User: The target is a bacterial thiol-disulfide isomerase/thioredoxin: MKDIKVLGSGCANCKTTLKLIEEVAQARGVAINLEKVDDMAAILGYGVMSTPGVVIDGKVVHAGGVPDRRKVEAWLA

The starting antibody Fv is: VH: QVQLVQSGAEVKKPGASVKVSCKAFGYTFTLSYIHWVRQAPGQGLEWVGWIVPYNGKTKYAQKFQGRVTMTRDTSISTAYMELSRLRSDDTAVYYCARLPIDDDDYDNVVWGQGTMVTVSS VL: DIQMTQSPSSVSASVGDRVTIACRASQDIYNVLNWYQQRPGKAPQLLIYAADNLHSGVPSRFSGSGSGTDFTLTINSLQPEDFATYYCQQSYGQISTFGGGTKLEIK

Predicted starting complex, target first:
């Protein structure tokens, strides 16, 4: 089971990214632990310059703009 | 009013170090990045790096790795950039800037006035 | 580091012209690209953020477009105050870079 954090203070792209990750996980039957990180100090601690950030098992894999579905599918393979 | 105020112009010899300060006013200093950007005379903008004032975390452009150190003093809301082993092509205006990470925060973009650093024999 | 290639390096145009400036990234940066205007002796000023969002107070004759690797700044109906240097900046990930700049000069 992958630990996935979406970094962002509630922007539209952050919400879209959360929903996309949920949709792909459900479509593929993959169990995930999905957390929204909206505390600014915590977000800055990851060192991303743009939200949404995506962190998988402690590693920043995306930092800005809504990831495309194929990228999310690769994360959940 | 959000403002960044930088230290004054510096003249240095090759091989020396320079430390530029950037004092923040009108916002929560610890909860945003401070970026450093330089511009040689007649040249383009060059990103040097950023610091997170909350915890002191930094990231530097590859070109400056090993010569630049960014620090801060949160008690006086001031960020610092130190560049060592100066050479003539380090002559530039050095800017600090507060750049937001969320699309919702772009009304709070601010640049310092710039600090001229001249490196000459 | 992500390389940003900006073209042209300079352009001559007249008041009222339409000008386009291109910026290309060496890898996918999604929409994480800003445009700045810089007048001589001044700090840069933000025009466009996230590829196509107009910064507060910027005239509507400025627009941005693009995503992925190819981005464009367009100035419609050029005004005398628009003669300046323009820079793109990517801020995807943890390292930022600027394009080389485009100097817009009066013909």
């Amino acid at each position: 089971m992958k630990d996935i954090k979406v970094l962002g203070s509630g922007c539209a792209n952050c919400k879209t990214t959360l929903k996309l990750i949920e949709e792909v996980a459900q479509a593929r039957g993959v169990a995930i632990n999905l957390e929204k990180v909206d505390d600014m100090a915590a977000i800055l601690g990851y060192g991303v310059m743009s939200t949404p950030g995506v962190v998988i098992d402690g590693k920043v894999v995306h930092a800005g703009g809504v990831p495309d579905r194929r990228k999310v599918e690769a994360w959940l393979a | 009013q959000v403002q960044l105020v930088q230290s004054g112009a510096e003249v240095k010899k090759p091989g020396a170090s320079v430390k530029v300060s950037c004092k923040a006013f009108g916002y929560t200093f610890t909860l945003s990045y401070i970026h450093w950007v330089r511009q040689a005379p007649g040249q383009g903008l060059e990103w040097v790096g950023w610091i997170v004032p909350y915890n002191g975390k930094t990231k530097y452009a590859q070109k400056f790795q090993g010569r630049v150190t960014m620090t801060r003093d949160t008690s006086i809301s001031t960020a610092y950039m130190e560049l060592s082993r100066l050479r003539s092509d380090d002559t530039a205006v050095y800017y600090c800037a507060r750049l937001p990470i969320d699309d919702d925060d772009y009304d709070n973009v601010v640049w310092g006035q710039g600090t001229m650093v001249t490196v000459s024999s | 580091d992500i390389q940003m290639t900006q073209s042209p390096s300079s352009v001559s145009a007249s008041v009222g012209d339409r000008v386009t400036i291109a910026c290309r990234a060496s890898q996918d940066i999604y929409n994480v690209l800003n445009w700045y205007q810089q007048r001589p002796g001044k700090a840069p000023q933000l025009l466009i953020y996230a590829a196509d969002n107009l910064h507060s107070g910027v005239p509507s004759r400025f627009s941005g477009s693009g995503s992925g690797t190819d981005f464009t700044l367009t100035i419609n109906s050029l005004q005398p105050e628009d003669f300046a240097t323009y820079y793109c900046q990517q801020s995807y990930g943890q390292i930022s870079t600027f394009g080389g700049g485009t100097k817009l000069e009066i013909k």

Model: All structures and binding outcomes here are predictions from a model, and none comes from an experiment.

User: Numbering each chain sequentially, with H: and L: for the antibody's heavy and light chains and no prefix for the target, what does L:S96N do?

Model: It ranks far lower than the start. L:S96 in CDR-L3 rests against M49 in a target loop, and with asparagine the model cannot place the antibody reliably. A larger polar group probably fits poorly beside that hydrophobic methionine.

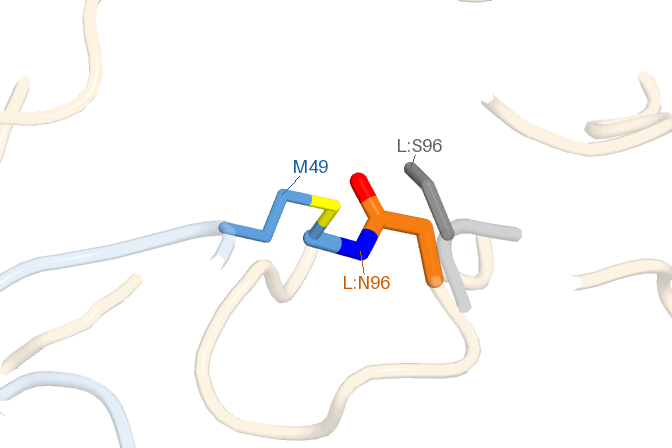
L:S96N beside M49, with the old side chain gray, the new one orange and the target blue. Only one of the repeated predictions is pictured each time, with dashes for its possible hydrogen bonds; the text follows the consensus of the predictions, so the two can differ.

User: What about H:V52K?

Model: The calculation strongly disfavors it. H:V52 in CDR-H2 makes a nonpolar contact with L44 on a target helix, while the lysine candidate has no dependable binding geometry. A long, charged side chain is likely hard to accommodate against leucine.

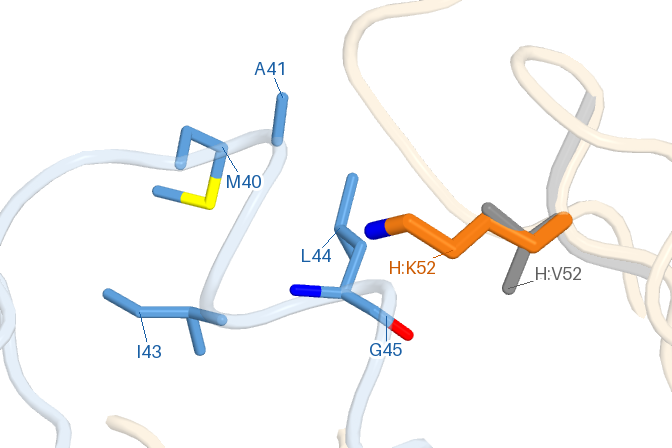
H:V52K overlaid on the earlier pose, near I43, L44 and G45.

User: How does H:L31I fare?

Model: It comes out behind. H:L31 in CDR-H1 lies against A41, whereas isoleucine only grazes M40 and L44. A hydrogen bond from the H:I101 backbone to T51 also disappears. Branching closer to the backbone may suit this helix surface less well.

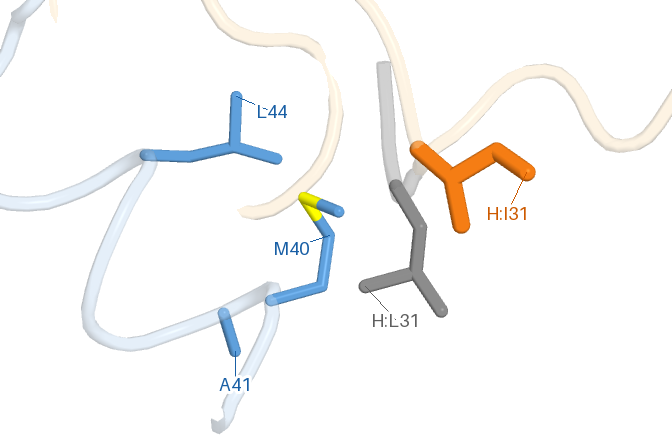
H:L31I with M40, A41 and L44.

User: And H:K57R?

Model: It ranks about level, so the start remains the incumbent. H:K57 in CDR-H2 hydrogen-bonds to the backbone of G45, and arginine reaches that of Y46 too. The added bond may merely replace one with water.

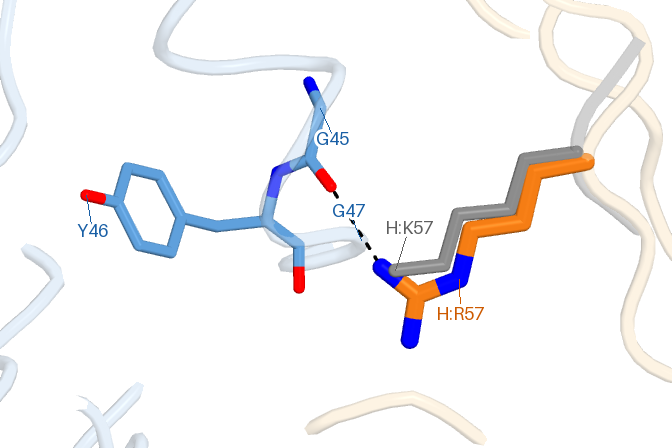
H:K57R with G45, Y46 and G47.

User: What happens with H:D102S?

Model: This candidate is predicted to bind more tightly and becomes the incumbent. H:D102 in CDR-H3 hydrogen-bonds to S9 and T51 and sits against T51, which serine hardly reaches. Lost contacts do not explain a gain, but stripping water from the charged aspartate may cost more than its bonds repay.

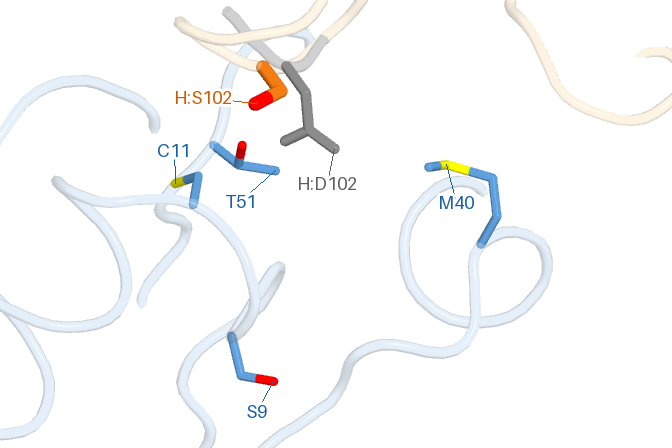
H:D102S with S9, C11, M40 and T51.

User: What about H:Y33W/L:G93T together?

Model: The pair ranks far below the incumbent, with no trustworthy pose. H:Y33 in CDR-H1 nestles against L44, G47 and V48 and hydrogen-bonds to the V48 backbone. L:G93 in CDR-L3 bonds backbone to backbone with M49 and A63. Tryptophan removes the hydroxyl and threonine may crowd that close approach, but neither can be blamed separately.

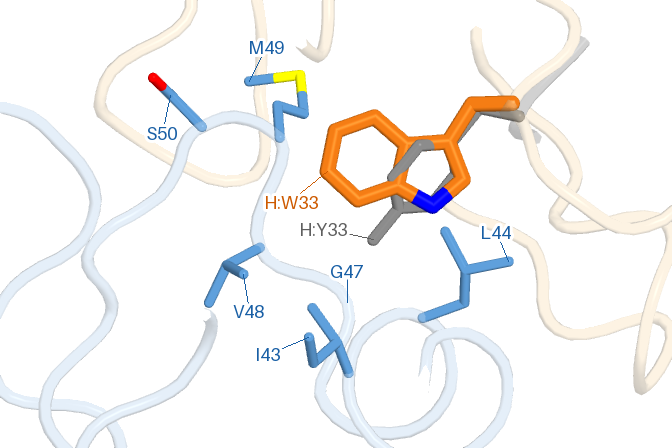
H:Y33W overlaid on the earlier pose, near L44, G47, V48 and M49.

User: How about H:I101S?

Model: It is predicted to bind more weakly. H:I101 in CDR-H3 presses against M40 and T51. Serine keeps the main-chain hydrogen bond with T51 but loses the packing, suggesting that nonpolar bulk matters here.

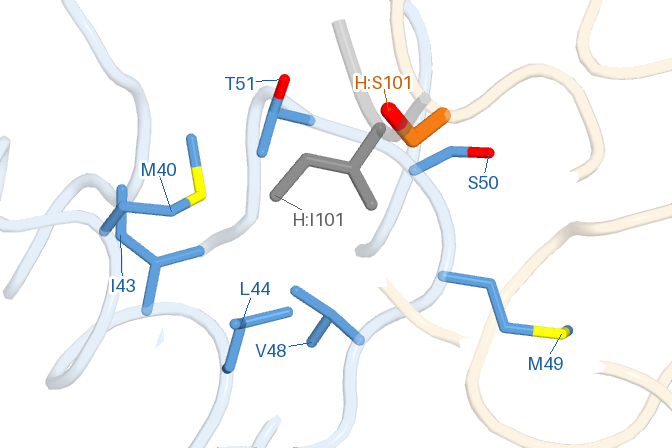
H:I101S with M40, I43, M49 and T51.

User: What does L:Q94N do?

Model: It is predicted to destabilize the complex greatly. L:Q94 in CDR-L3 hydrogen-bonds to the Y46 backbone and lies against G47. Asparagine instead contacts V48 and M49, bonding to the M49 backbone. Meanwhile H:Y33 and H:W50 lose G47, and H:Y54 loses A41. The shorter amide seems to shift the whole pose, and new contacts near C11 and N13 do not compensate.

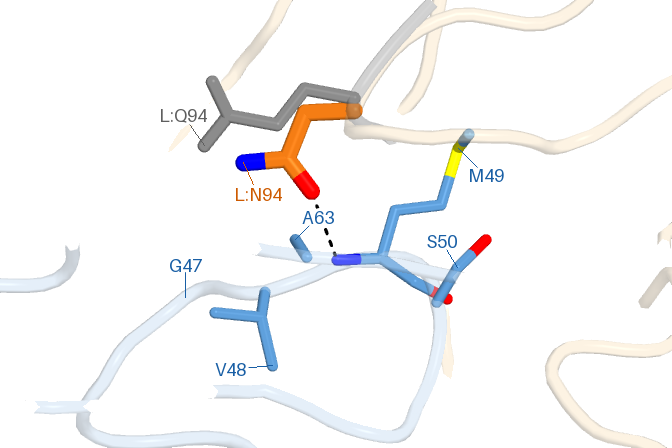
L:Q94N near G47, V48 and M49, with the old binder overlaid on the new pose.

User: And L:Y92M?

Model: It ranks lower. L:Y92 in CDR-L3 covers H62, A63 and G64, where a target strand ends, and hydrogen-bonds to H62 and K71. Methionine retains only the G64 contact, and L:Q94 loses its bond to Y46. The flat ring and its hydroxyl probably both contribute.

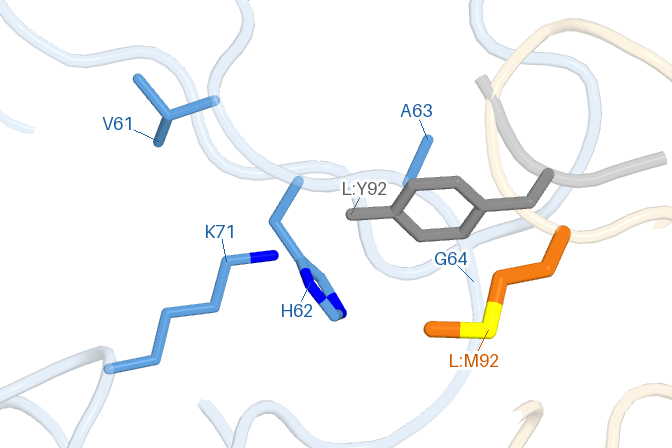
L:Y92M with H62, A63, G64 and K71.

User: How does H:L31F compare?

Model: The calculation disfavors it. In this incumbent, H:L31 only brushes M40 and L44, and phenylalanine brushes those and A41. Such faint contacts explain little, though with isoleucine also behind, leucine's shape may matter beyond its hydrophobicity.

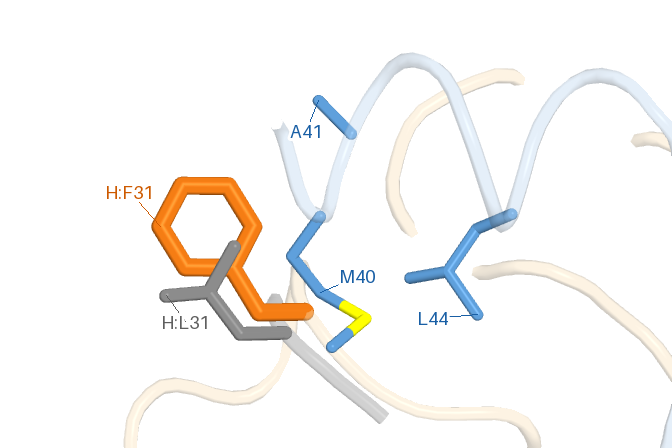
H:L31F with M40, A41 and L44.

User: What about H:I101F?

Model: Predicted binding is essentially unchanged, so isoleucine stays. Phenylalanine preserves the main-chain bond with T51 and extends the packing from M40 and T51 to I43, L44, M49 and S50. Taken with serine, this suggests that the site wants a substantial hydrophobic group and that isoleucine is already enough.

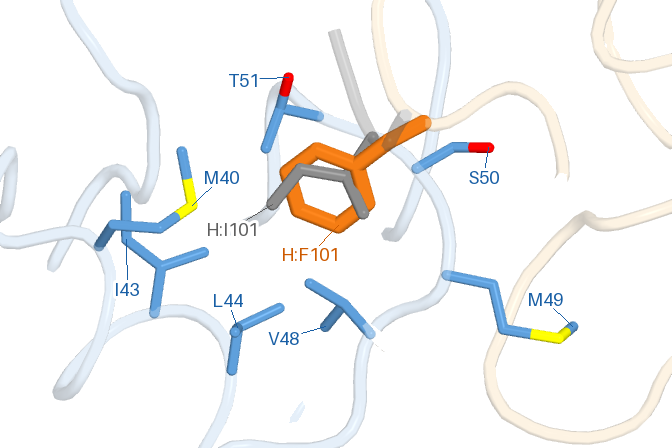
H:I101F with M40, I43, L44, M49, S50 and T51.

User: What happens with L:V32L?

Model: It comes out far behind. L:V32 in CDR-L1 sits against G64, and the leucine candidate cannot be positioned with confidence. Because glycine has no side chain, valine meets the target's backbone directly, perhaps leaving no room for anything longer.

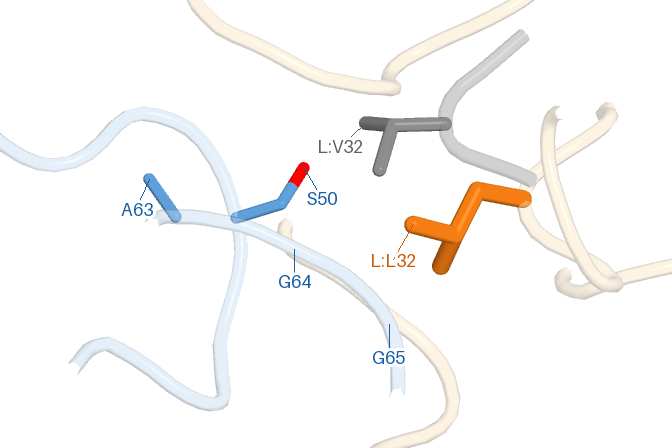
L:V32L with S50, A63, G64 and G65.

User: And H:T30Q?

Model: It ranks about the same and is not kept. Threonine and glutamine alike only skim L44 from CDR-H1, so this side chain appears peripheral.

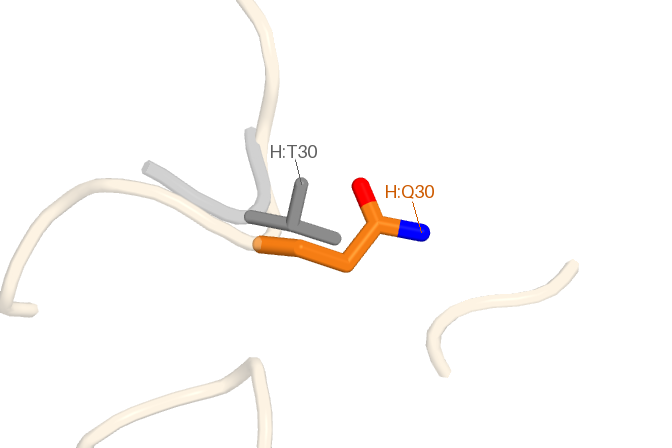
H:T30Q, with no target residue near enough to draw.

User: How about H:S32N?

Model: The calculation has no real preference, and the incumbent stands. Either residue at this CDR-H1 position scarcely reaches L44. As with H:T30Q, the L:S91 backbone gains a hydrogen bond to S50 while H:D103 loses its bond to N13, with no evident net effect.

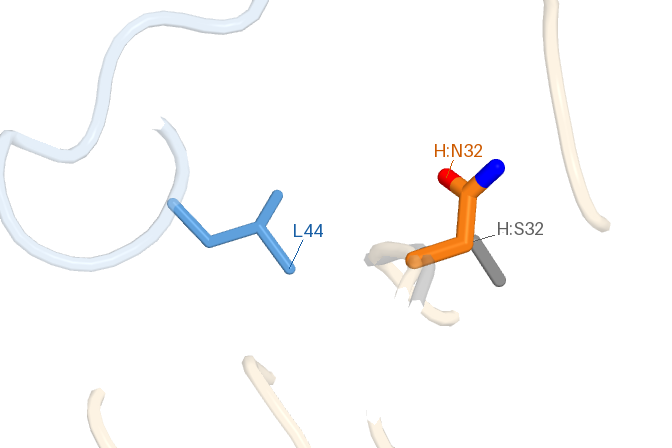
H:S32N beside L44.

User: What does H:S102M do?

Model: It is predicted to bind more weakly. Serine's glancing contact with T51 gives way to methionine lying against M40, and H:D103 loses its bond to N13. That bond also vanishes in neutral candidates, so it is an unlikely cause. Since serine beats both aspartate and methionine, a small, uncharged residue may suit this part of CDR-H3.

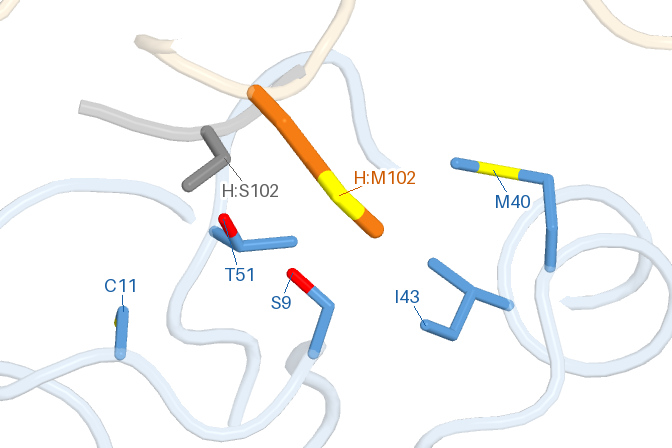
H:S102M with S9, C11, M40 and T51.

User: What about H:V52N/L:Y30N?

Model: The pair comes out ahead and is the new incumbent. L:Y30 in CDR-L1 leans on H62 and P67 and hydrogen-bonds to K71, whereas L:N30 bonds to the G64 backbone. H:N52 trades valine's packing against L44 for light contact with L44 and G45.

Elsewhere, H:Y33 gains a bond to the L44 backbone, H:K57 loses its bond to G45, and L:D28 is no longer close to the similarly negative D68. New backbone bonds and less repulsion could explain the gain, but the credit cannot be divided between the mutations.

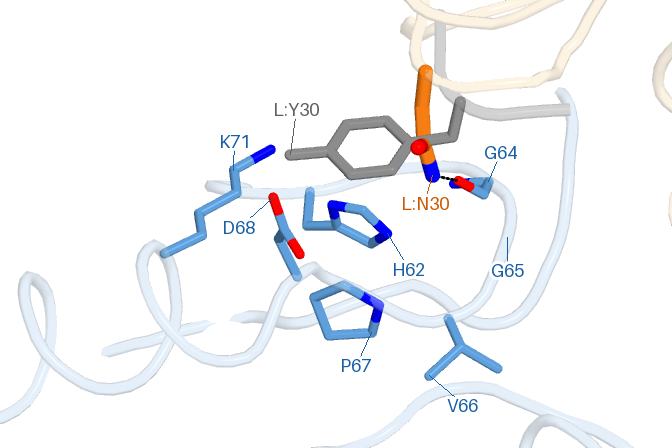
L:Y30N with H62, G64, P67, D68 and K71.

User: How does H:N52L/L:Y92V fare?

Model: It ranks far lower. H:L52 restores packing against L44, but L:V92 gives up tyrosine's hold on H62 and A63 and its hydrogen bond to K71, only grazing M49, S50 and A63. Given L:Y92M, losing the tyrosine is a plausible cause, although the leucine may contribute.

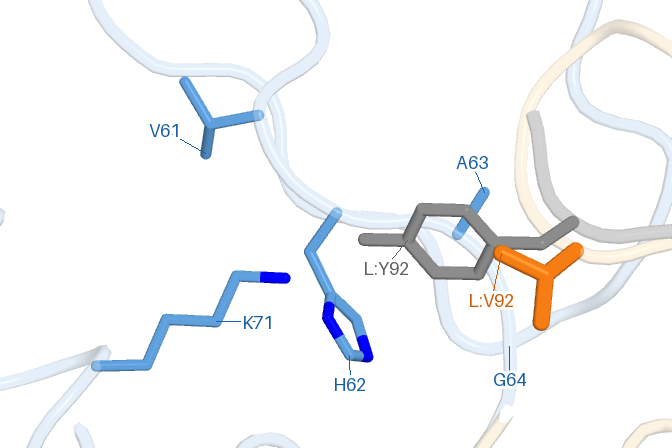
L:Y92V with H62, A63, G64 and K71.

User: And H:D103L?

Model: It is predicted to stabilize the complex and becomes the incumbent. H:D103 in CDR-H3 hydrogen-bonds to N13 on a target helix, while leucine hardly meets that residue. The contacts offer no clear reason for the gain. As at H:102, removing a negative charge near the target may be what helps.

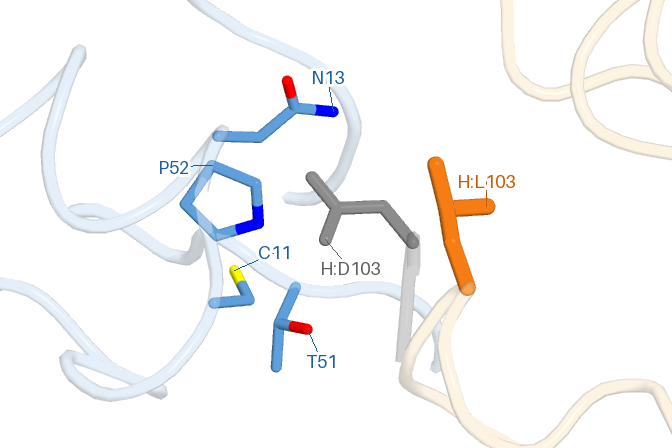
H:D103L with C11, N13, T51 and P52.

User: Which design is best overall?

Model: The one carrying H:V52N/H:D102S/H:D103L/L:Y30N ranks far above the start and has a confidently predicted interface. Its sequence is: VH: QVQLVQSGAEVKKPGASVKVSCKAFGYTFTLSYIHWVRQAPGQGLEWVGWINPYNGKTKYAQKFQGRVTMTRDTSISTAYMELSRLRSDDTAVYYCARLPISLDDYDNVVWGQGTMVTVSS VL: DIQMTQSPSSVSASVGDRVTIACRASQDINNVLNWYQQRPGKAPQLLIYAADNLHSGVPSRFSGSGSGTDFTLTINSLQPEDFATYYCQQSYGQISTFGGGTKLEIK

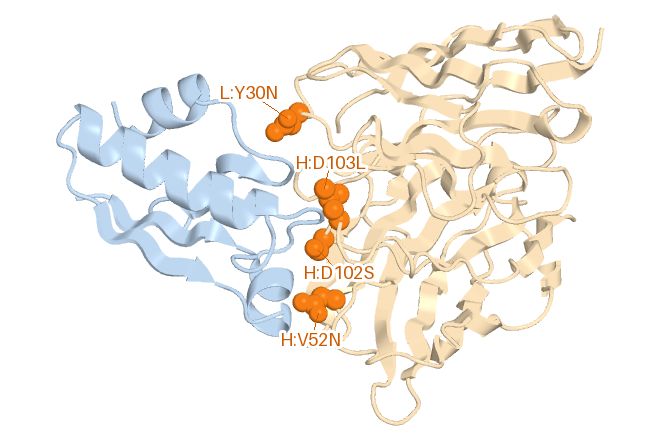
The whole final complex, with the target pale blue, the binder pale orange and side chains that differ from the start as orange spheres.

User: What does this target want from a binder?

Model: The predictions favor hydrophobic cover over M40 to L44 and around M49. In the best design, H:L31 and H:Y54 lie on the helix, H:Y33 and H:I101 span helix and loop, and H:H35, H:W50, L:S91 and L:S96 surround M49. Leucine is preferred at H:31, while isoleucine or phenylalanine serves at H:101.

They also favor hydrogen bonds to the target's backbone, made by H:Y33, L:Q94 and the main chains of L:G93 and H:I101. Asparagines at H:52 and L:30, favored as a pair, add bonds to the backbone at L44 and at G64 and V66, respectively. L:92 does best as tyrosine, engaging H62 and K71. In CDR-H3, serine at H:102 and leucine at H:103 are preferred to aspartate, even at the price of hydrogen bonds.

The calculation argues against enlarging L:V32 or L:S96, shortening L:Q94, shrinking H:I101 to serine, or placing lysine at H:52 or methionine at H:102. It also strongly disfavors H:Y33W/L:G93T. Extra contacts alone do not reliably improve predicted binding, and the size and charge of each side chain appear to matter more.